Q: The target is the thiosulfate sulfurtransferase PspE: MAKAHAPRFLELVNAARSQITECSVQDVVARRETREPFHLIDVREESEFAASRIPGAIHLGKGVIERDIEKTIPDTDAAIVLYCGGGYRSALSALNLQQMGYTNAISMDGGFREWKESGLDLEV

The starting nanobody, numbered sequentially like the target, is: QVQLQESGGGLVQAGGSLRLSCTTSGRLSDIYAVSWFRQAPGEEREFVGAIRLSSGRTYYADSVKGRFTISRDNAKNTFYLQMNSLKTEDTAVYYCAAQTGFGPVINPEDYDYWGQGTQVTVSS

Predicted complex (target, then binder):
Amino acid sequence: MAKAHAPRFLELVNAARSQITECSVQDVVARRETREPFHLIDVREESEFAASRIPGAIHLGKGVIERDIEKTIPDTDAAIVLYCGGGYRSALSALNLQQMGYTNAISMDGGFREWKESGLDLEV
Amino acid sequence: QVQLQESGGGLVQAGGSLRLSCTTSGRLSDIYAVSWFRQAPGEEREFVGAIRLSSGRTYYADSVKGRFTISRDNAKNTFYLQMNSLKTEDTAVYYCAAQTGFGPVINPEDYDYWGQGTQVTVSS
């Protein structure tokens, strides 16, 4: 179930989406099956991450990811997939990381909500 | 291999409307996004708008927002650009393009297949 978002927020997110790379939940599932390495980053709030998450995700919340990413993933060529609840916060985060030189950052559209609704594995 | 054919261009008075068509054929399952670009004489190709096929989301350049709309007819494998409230500044050759790899939708360098273009001329 998609959330209704305020118009100015949607405008900001849609502008970001045109400038970044996005993928689907099923693209991430397929990528994990190839076993090519990539970092999976949950940009939701700490309490959301603590309750449940996609297996193997690391937490860098939307409010701090720009400040903290270089300590965690110093290689700007690293493959990164970002997700949040629905693909909105992660789209904004992907744009910021791209501006910081992370040229392989991808936002997963559909986010944790679609992952869970698809019946895929979770960590708790 | 994907082939694209634009149609629907022509001469129209300022304030008028046109609908461009982009008919696609070939290996359509590989297409991630379809976009419209335009090019006036002596200028570089300019992003007009795009549709990402996985999400159905549309994106527009600021210069055309609110006036242009992209839609899709899956039965005909055709994408449309509805252009309303046309201005003389909209005069250009309009190209549709298809992106088969992941990437931002605004960069012409990320598009693998291009139509031959259709002329739109807006007279005052």

A: All structures and binding outcomes here are predictions, with no affinity measurements behind them.

Q: What happens with Y59W in the nanobody's CDR2 together with G103H in CDR3?

A: Predicted affinity decreases sharply. In the parent, the best design so far, Tyr59 rests against the target's Arg17 and Ser18, while Gly103 only grazes its Ile20 and Thr21. The candidate cannot be placed reliably on the target. Both swaps add bulk, so crowding is plausible, but either could be responsible.

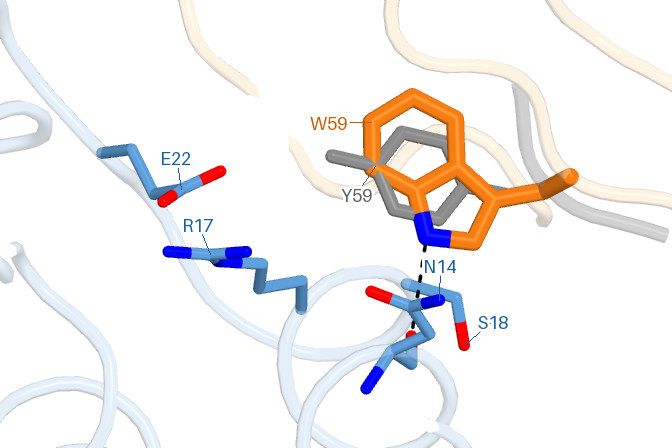
Y59W is shown with the old side chain gray, the new one orange, and target residues Asn14, Arg17, Ser18 and Glu22 blue. Here and below, any dashes link polar atoms that lie close in one sampled model; the text goes by what most predictions agree on, which may be fewer bonds.

Q: What about F102S in CDR3?

A: Computed binding goes down. Phe102 lies against the target's Thr21, Cys23 and Asp27. Serine trades those contacts for a hydrogen bond to the backbone of target Glu22, and binder Ile106 loses touch with target Gln19. One polar bond apparently cannot replace the packing of a large hydrophobic side chain.

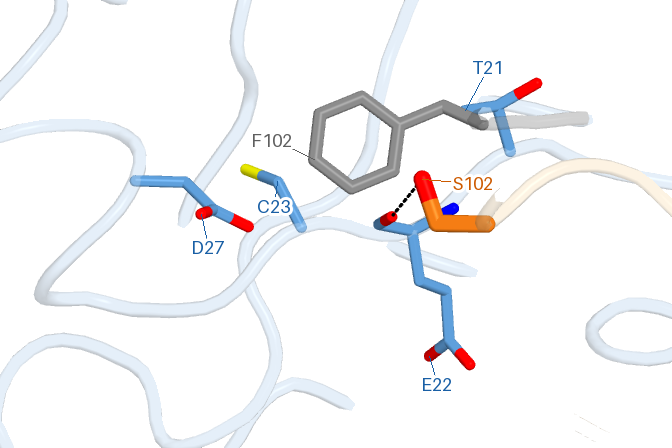
F102S is shown beside target Thr21, Glu22, Cys23 and Asp27.

Q: How does R57F in CDR2 fare with Q99L in CDR3?

A: The pair is predicted to diminish binding greatly. Binder Arg57 forms a salt bridge with target Asp109, though it also lies against the similarly charged target Arg17. Binder Gln99 has no stable target contact. No dependable binding geometry emerges, so losing the bridge is only a possible cause, as is an effect of Leu99 on its loop.

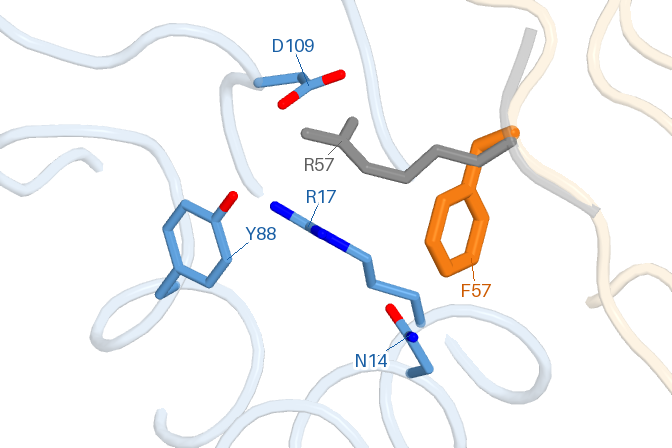
R57F is overlaid on the parent's pose near target Asn14, Arg17, Tyr88 and Asp109.

Q: And G103R by itself?

A: It is far inferior by the score. Glycine's light touch on target Ile20 and Thr21 gives way to an uncertain complex. Both candidates that enlarge position 103 fare badly, suggesting that there is little room here or that CDR3 needs glycine's unusual backbone freedom.

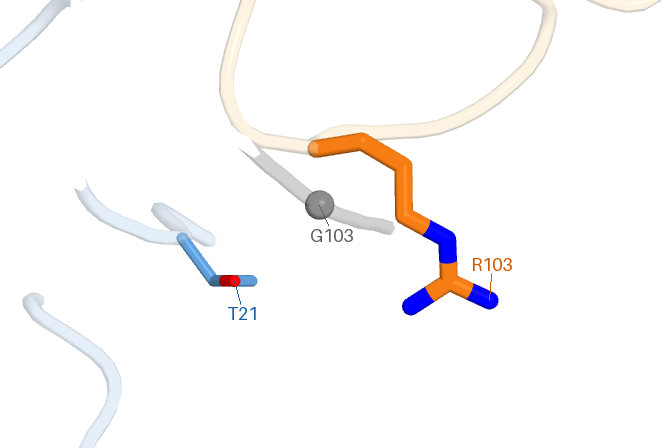
G103R is shown next to target Thr21.

Q: What does R52F do in CDR2?

A: This candidate is predicted to bind much more weakly. Arg52 hydrogen-bonds to the target backbone at Arg17 and Ile20, and lies along target Glu22, forming a salt bridge. Phenylalanine's ring offers neither charge nor hydrogen-bond donors, which may explain why no convincing complex is found.

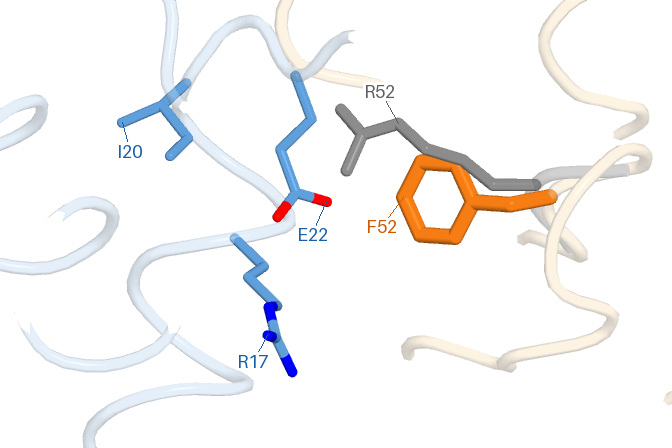
R52F is laid onto the parent's pose beside target Arg17, Ile20 and Glu22.

Q: How about R57W in CDR2 with P108L in CDR3?

A: Predicted affinity increases, and this candidate becomes the parent. Trp57 gives up the bridge to target Asp109, but spreads over the target helix at Asn14, Arg17 and Ser18 and hydrogen-bonds to Asn14. Binder Tyr59 shifts from target Arg17 toward Ala15. Position 57 no longer puts a positive charge beside Arg17, although binder Arg52 now does.

Tryptophan combines a broad ring with a hydrogen-bond donor that phenylalanine lacks, which may suit this polar patch. Position 108 makes no lasting target contact before or after, so Trp57 seems the likelier contributor, but the pair does not separate them.

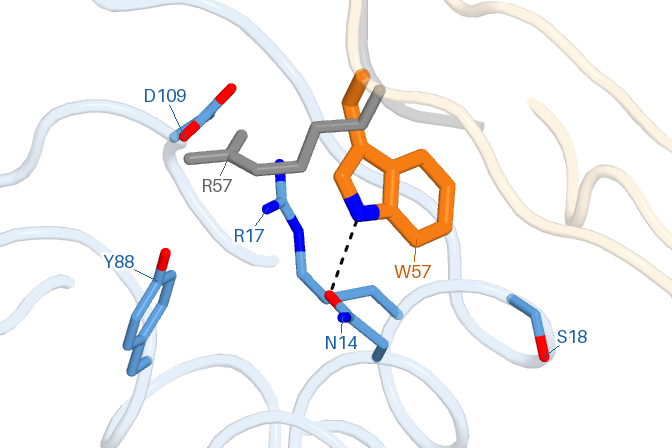
R57W is shown among target Asn14, Arg17, Ser18, Tyr88 and Asp109.

Q: From that parent, what comes of W57L and Y59R?

A: Computed binding drops steeply. The parent's two CDR2 rings together cover target Asn14, Ala15, Arg17 and Ser18, whereas the candidate has no trustworthy placement. Leucine is smaller and cannot make tryptophan's hydrogen bond, and arginine could bring repulsion from target Arg17. Either might matter.

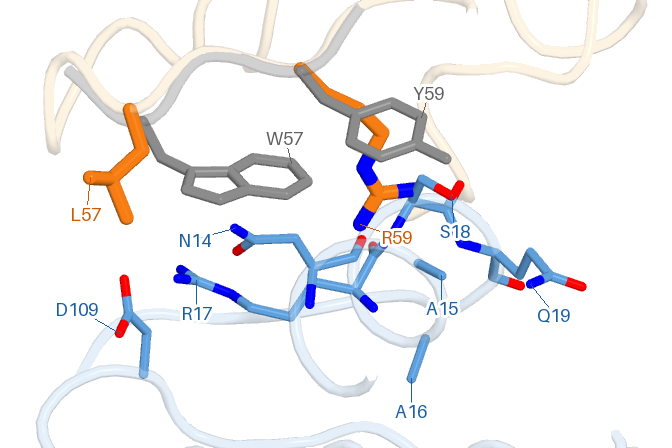
W57L and Y59R are overlaid on the parent's pose along target residues Asn14 through Gln19.

Q: What about R52D with the CDR3 swap P104L?

A: Predicted affinity decreases greatly. In this parent, Arg52 bonds to the backbone of target Arg17 and pairs with Glu22, while binder Pro104 nestles against target Gln19 and Ile20. The new contacts cannot be assigned reliably. Aspartate would be expected to repel Glu22, and removing proline may also loosen CDR3.

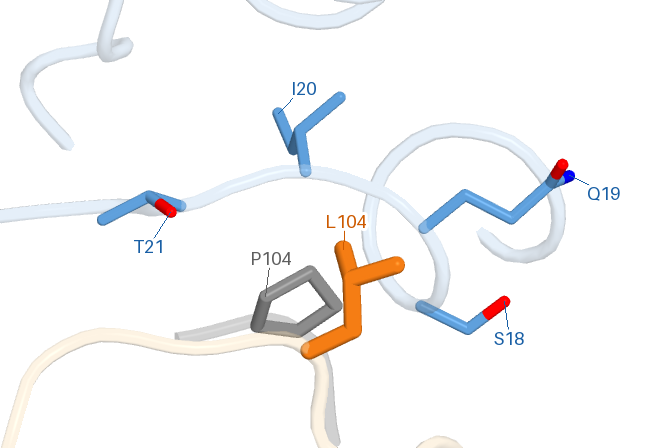
P104L is laid onto the parent's pose near target Ser18, Gln19, Ile20 and Thr21.

Q: And R52Y with Y59Q, both in CDR2?

A: Together they are predicted to diminish binding severely, leaving the bound arrangement unresolved. Tyrosine cannot reproduce Arg52's salt bridge to target Glu22, and glutamine lacks the ring that Tyr59 lays against target Asn14, Ala15 and Ser18. Both losses could contribute.

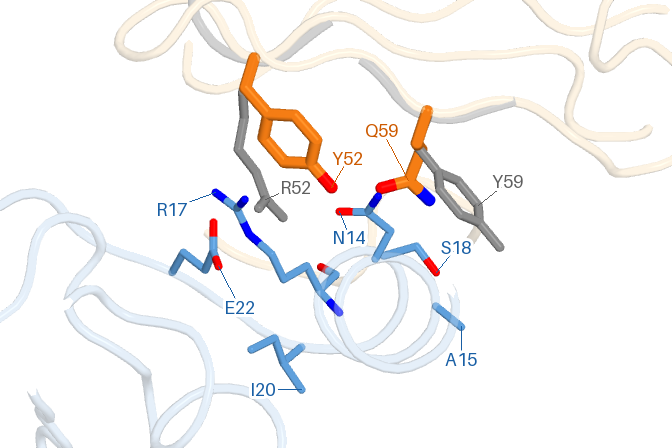
R52Y and Y59Q are overlaid on the parent's pose near target Asn14, Ala15, Arg17, Ser18 and Glu22.

Q: What is the effect of F102M in CDR3?

A: It is predicted to boost binding, and Met102 is carried forward. Methionine meets the same target residues as phenylalanine, Thr21, Cys23 and Asp27, so the contacts alone do not explain the gain. Its flexible chain may fit the surface better while keeping the hydrophobic bulk that serine lacks.

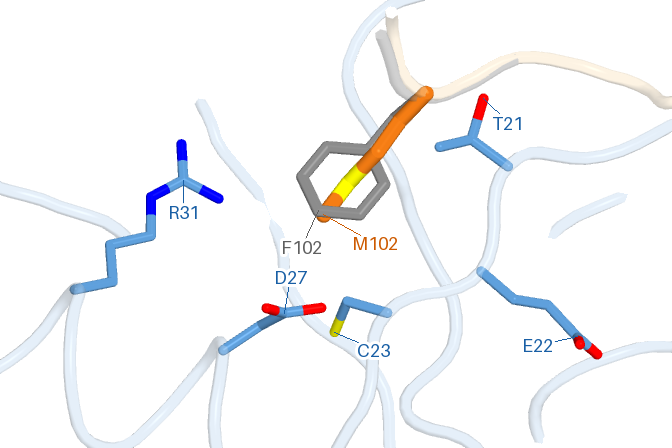
F102M is shown with target Thr21, Glu22, Cys23, Asp27 and Arg31.

Q: What if W57R and M102F restore those two starting residues?

A: That candidate is inferior by the score, so Trp57 and Met102 stay. Arg57 regains the bridge to target Asp109, but loses the Asn14 and Ser18 contacts and again sits by the positive Arg17. Phe102 keeps methionine's partners. Only Leu108 still differs from the start, so it cannot account for the parent's whole advantage by itself.

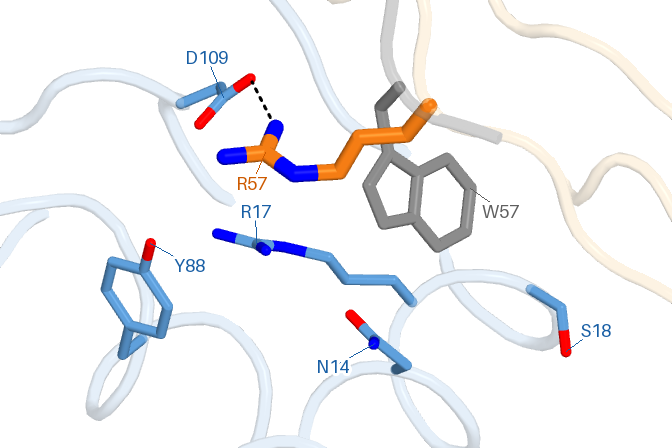
W57R is shown near target Asn14, Arg17, Ser18, Tyr88 and Asp109.

Q: How do L28I in CDR1 and D110K in CDR3 fare?

A: Computed binding goes up, and both swaps pass into the parent. Neither position holds a target contact before or after, but binder Arg52 gains a salt bridge to target Asp109. An indirect effect through loop shape or overall charge is possible, and neither swap can be credited alone.

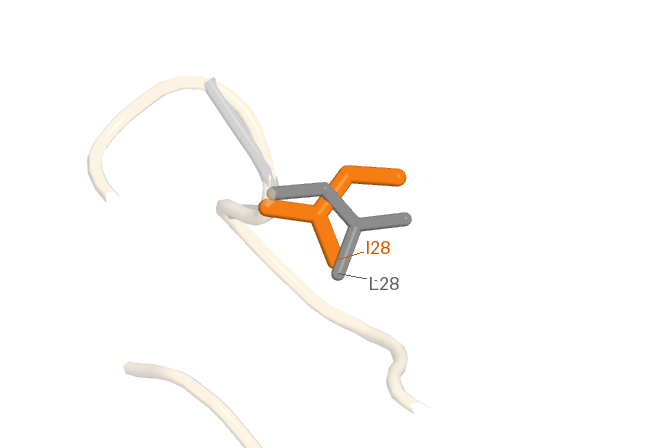
L28I is shown with no target residue close enough to draw.

Q: What happens with Y32F in CDR1 plus R52N?

A: The candidate is predicted to bind far more weakly. Tyr32 hydrogen-bonds to the backbone of target Glu22, while phenylalanine, lacking the hydroxyl, merely brushes that residue. Asn52 makes no persistent contact, so the bridges to target Glu22 and Asp109 disappear. Binder Trp57 also loses its hold on target Asn14, suggesting that the disturbance spreads beyond the swapped positions.

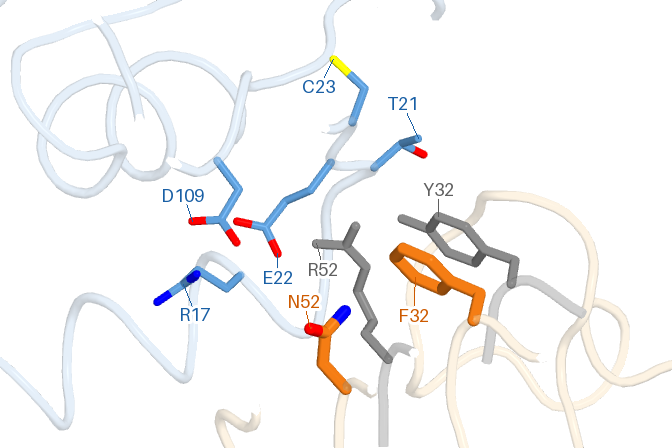
Y32F and R52N are shown with target Arg17, Thr21, Glu22, Cys23 and Asp109.

Q: And R52H alone?

A: There is a large decrease in predicted affinity. Histidine still touches target Glu22, but forms neither of arginine's salt bridges. It is shorter and mostly uncharged at neutral pH, so simply touching this acidic site seems insufficient.

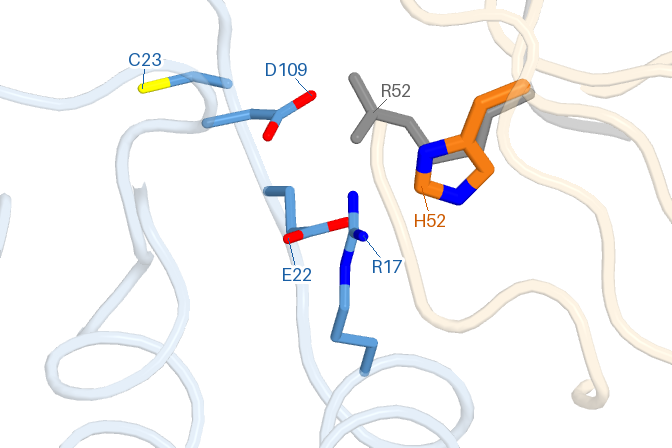
R52H is shown beside target Arg17, Glu22, Cys23 and Asp109.

Q: What about R52K?

A: Computed binding goes down, though less than with histidine. Lysine keeps the bridge to target Glu22 but loses the packing there and the bridge to Asp109, while binder Met102 slips off target Thr21. Positive charge appears to do part of the job, with arginine's broad, forked tip better able to reach both acids.

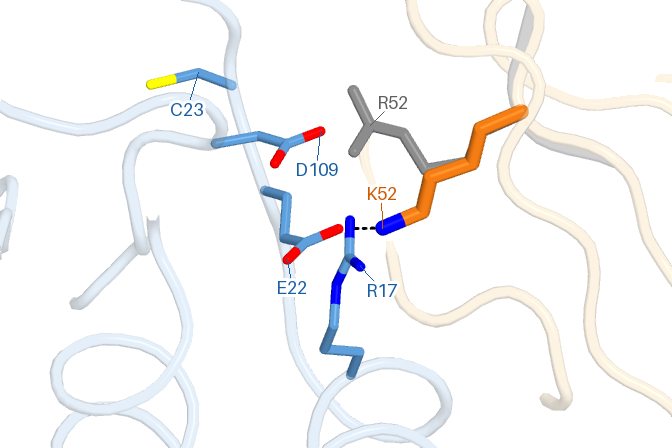
R52K is shown among target Arg17, Glu22, Cys23 and Asp109.

Q: How does R52V with Y59V compare?

A: By the score it is far inferior to the parent, and its position on the target is unclear. Short, nonpolar valine cannot supply Arg52's salt bridges, and probably covers less of target Asn14, Ala15 and Ser18 than Tyr59 does.

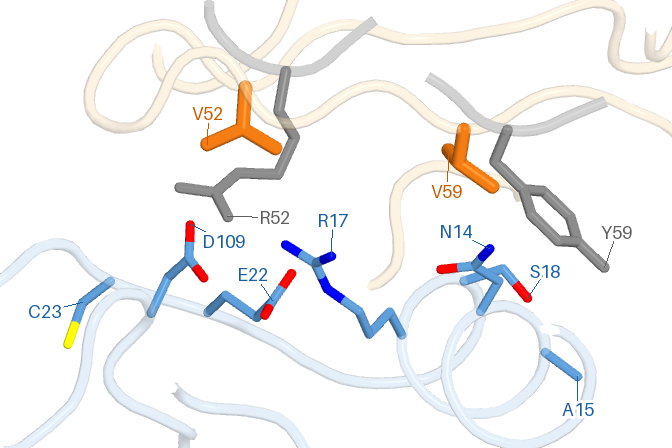
R52V and Y59V are shown near target Asn14, Ala15, Arg17, Ser18, Glu22 and Asp109.

Q: Which design comes out best overall?

A: The one carrying L28I, R57W, F102M, P108L and D110K is far superior to the start by the score, and its interface is predicted with confidence. Its sequence is: QVQLQESGGGLVQAGGSLRLSCTTSGRISDIYAVSWFRQAPGEEREFVGAIRLSSGWTYYADSVKGRFTISRDNAKNTFYLQMNSLKTEDTAVYYCAAQTGMGPVINLEKYDYWGQGTQVTVSS

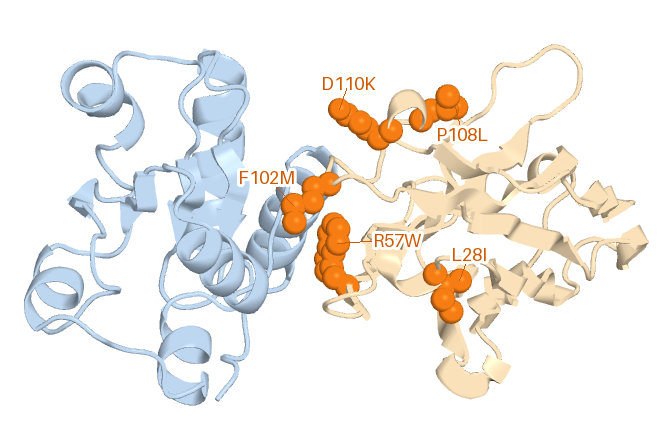
The whole final complex is shown with the target pale blue, the binder pale orange, and side chains that differ from the start as orange spheres.

Q: What does this target want from a binder?

A: In CDR2, the predictions favor arginine at 52, bridging target Glu22 and Asp109. Every candidate that replaces it loses ground, even with lysine. They also favor aromatic rings over the target helix from Asn14 to Ser18, with Trp57 adding a hydrogen bond and Tyr59 alongside, though that evidence comes from paired swaps.

In CDR3, they favor a sizeable hydrophobic side chain at 102, methionine above phenylalanine, against target Thr21, Cys23 and Asp27, followed by glycine at 103. The modelled interface also pairs binder Pro104 with target Gln19 and Ile20, binder Tyr32 with the target's Glu22 backbone, and framework Lys65 with target Glu11. Binder Val105 and Ile106 both meet target Ser18, Val105 through a backbone hydrogen bond as well. No single swap tests these supporting contacts.

The predictions argue against removing the positive charge at 52, stripping the rings from 57 and 59, shrinking 102 to a small polar residue, or adding bulk at 103.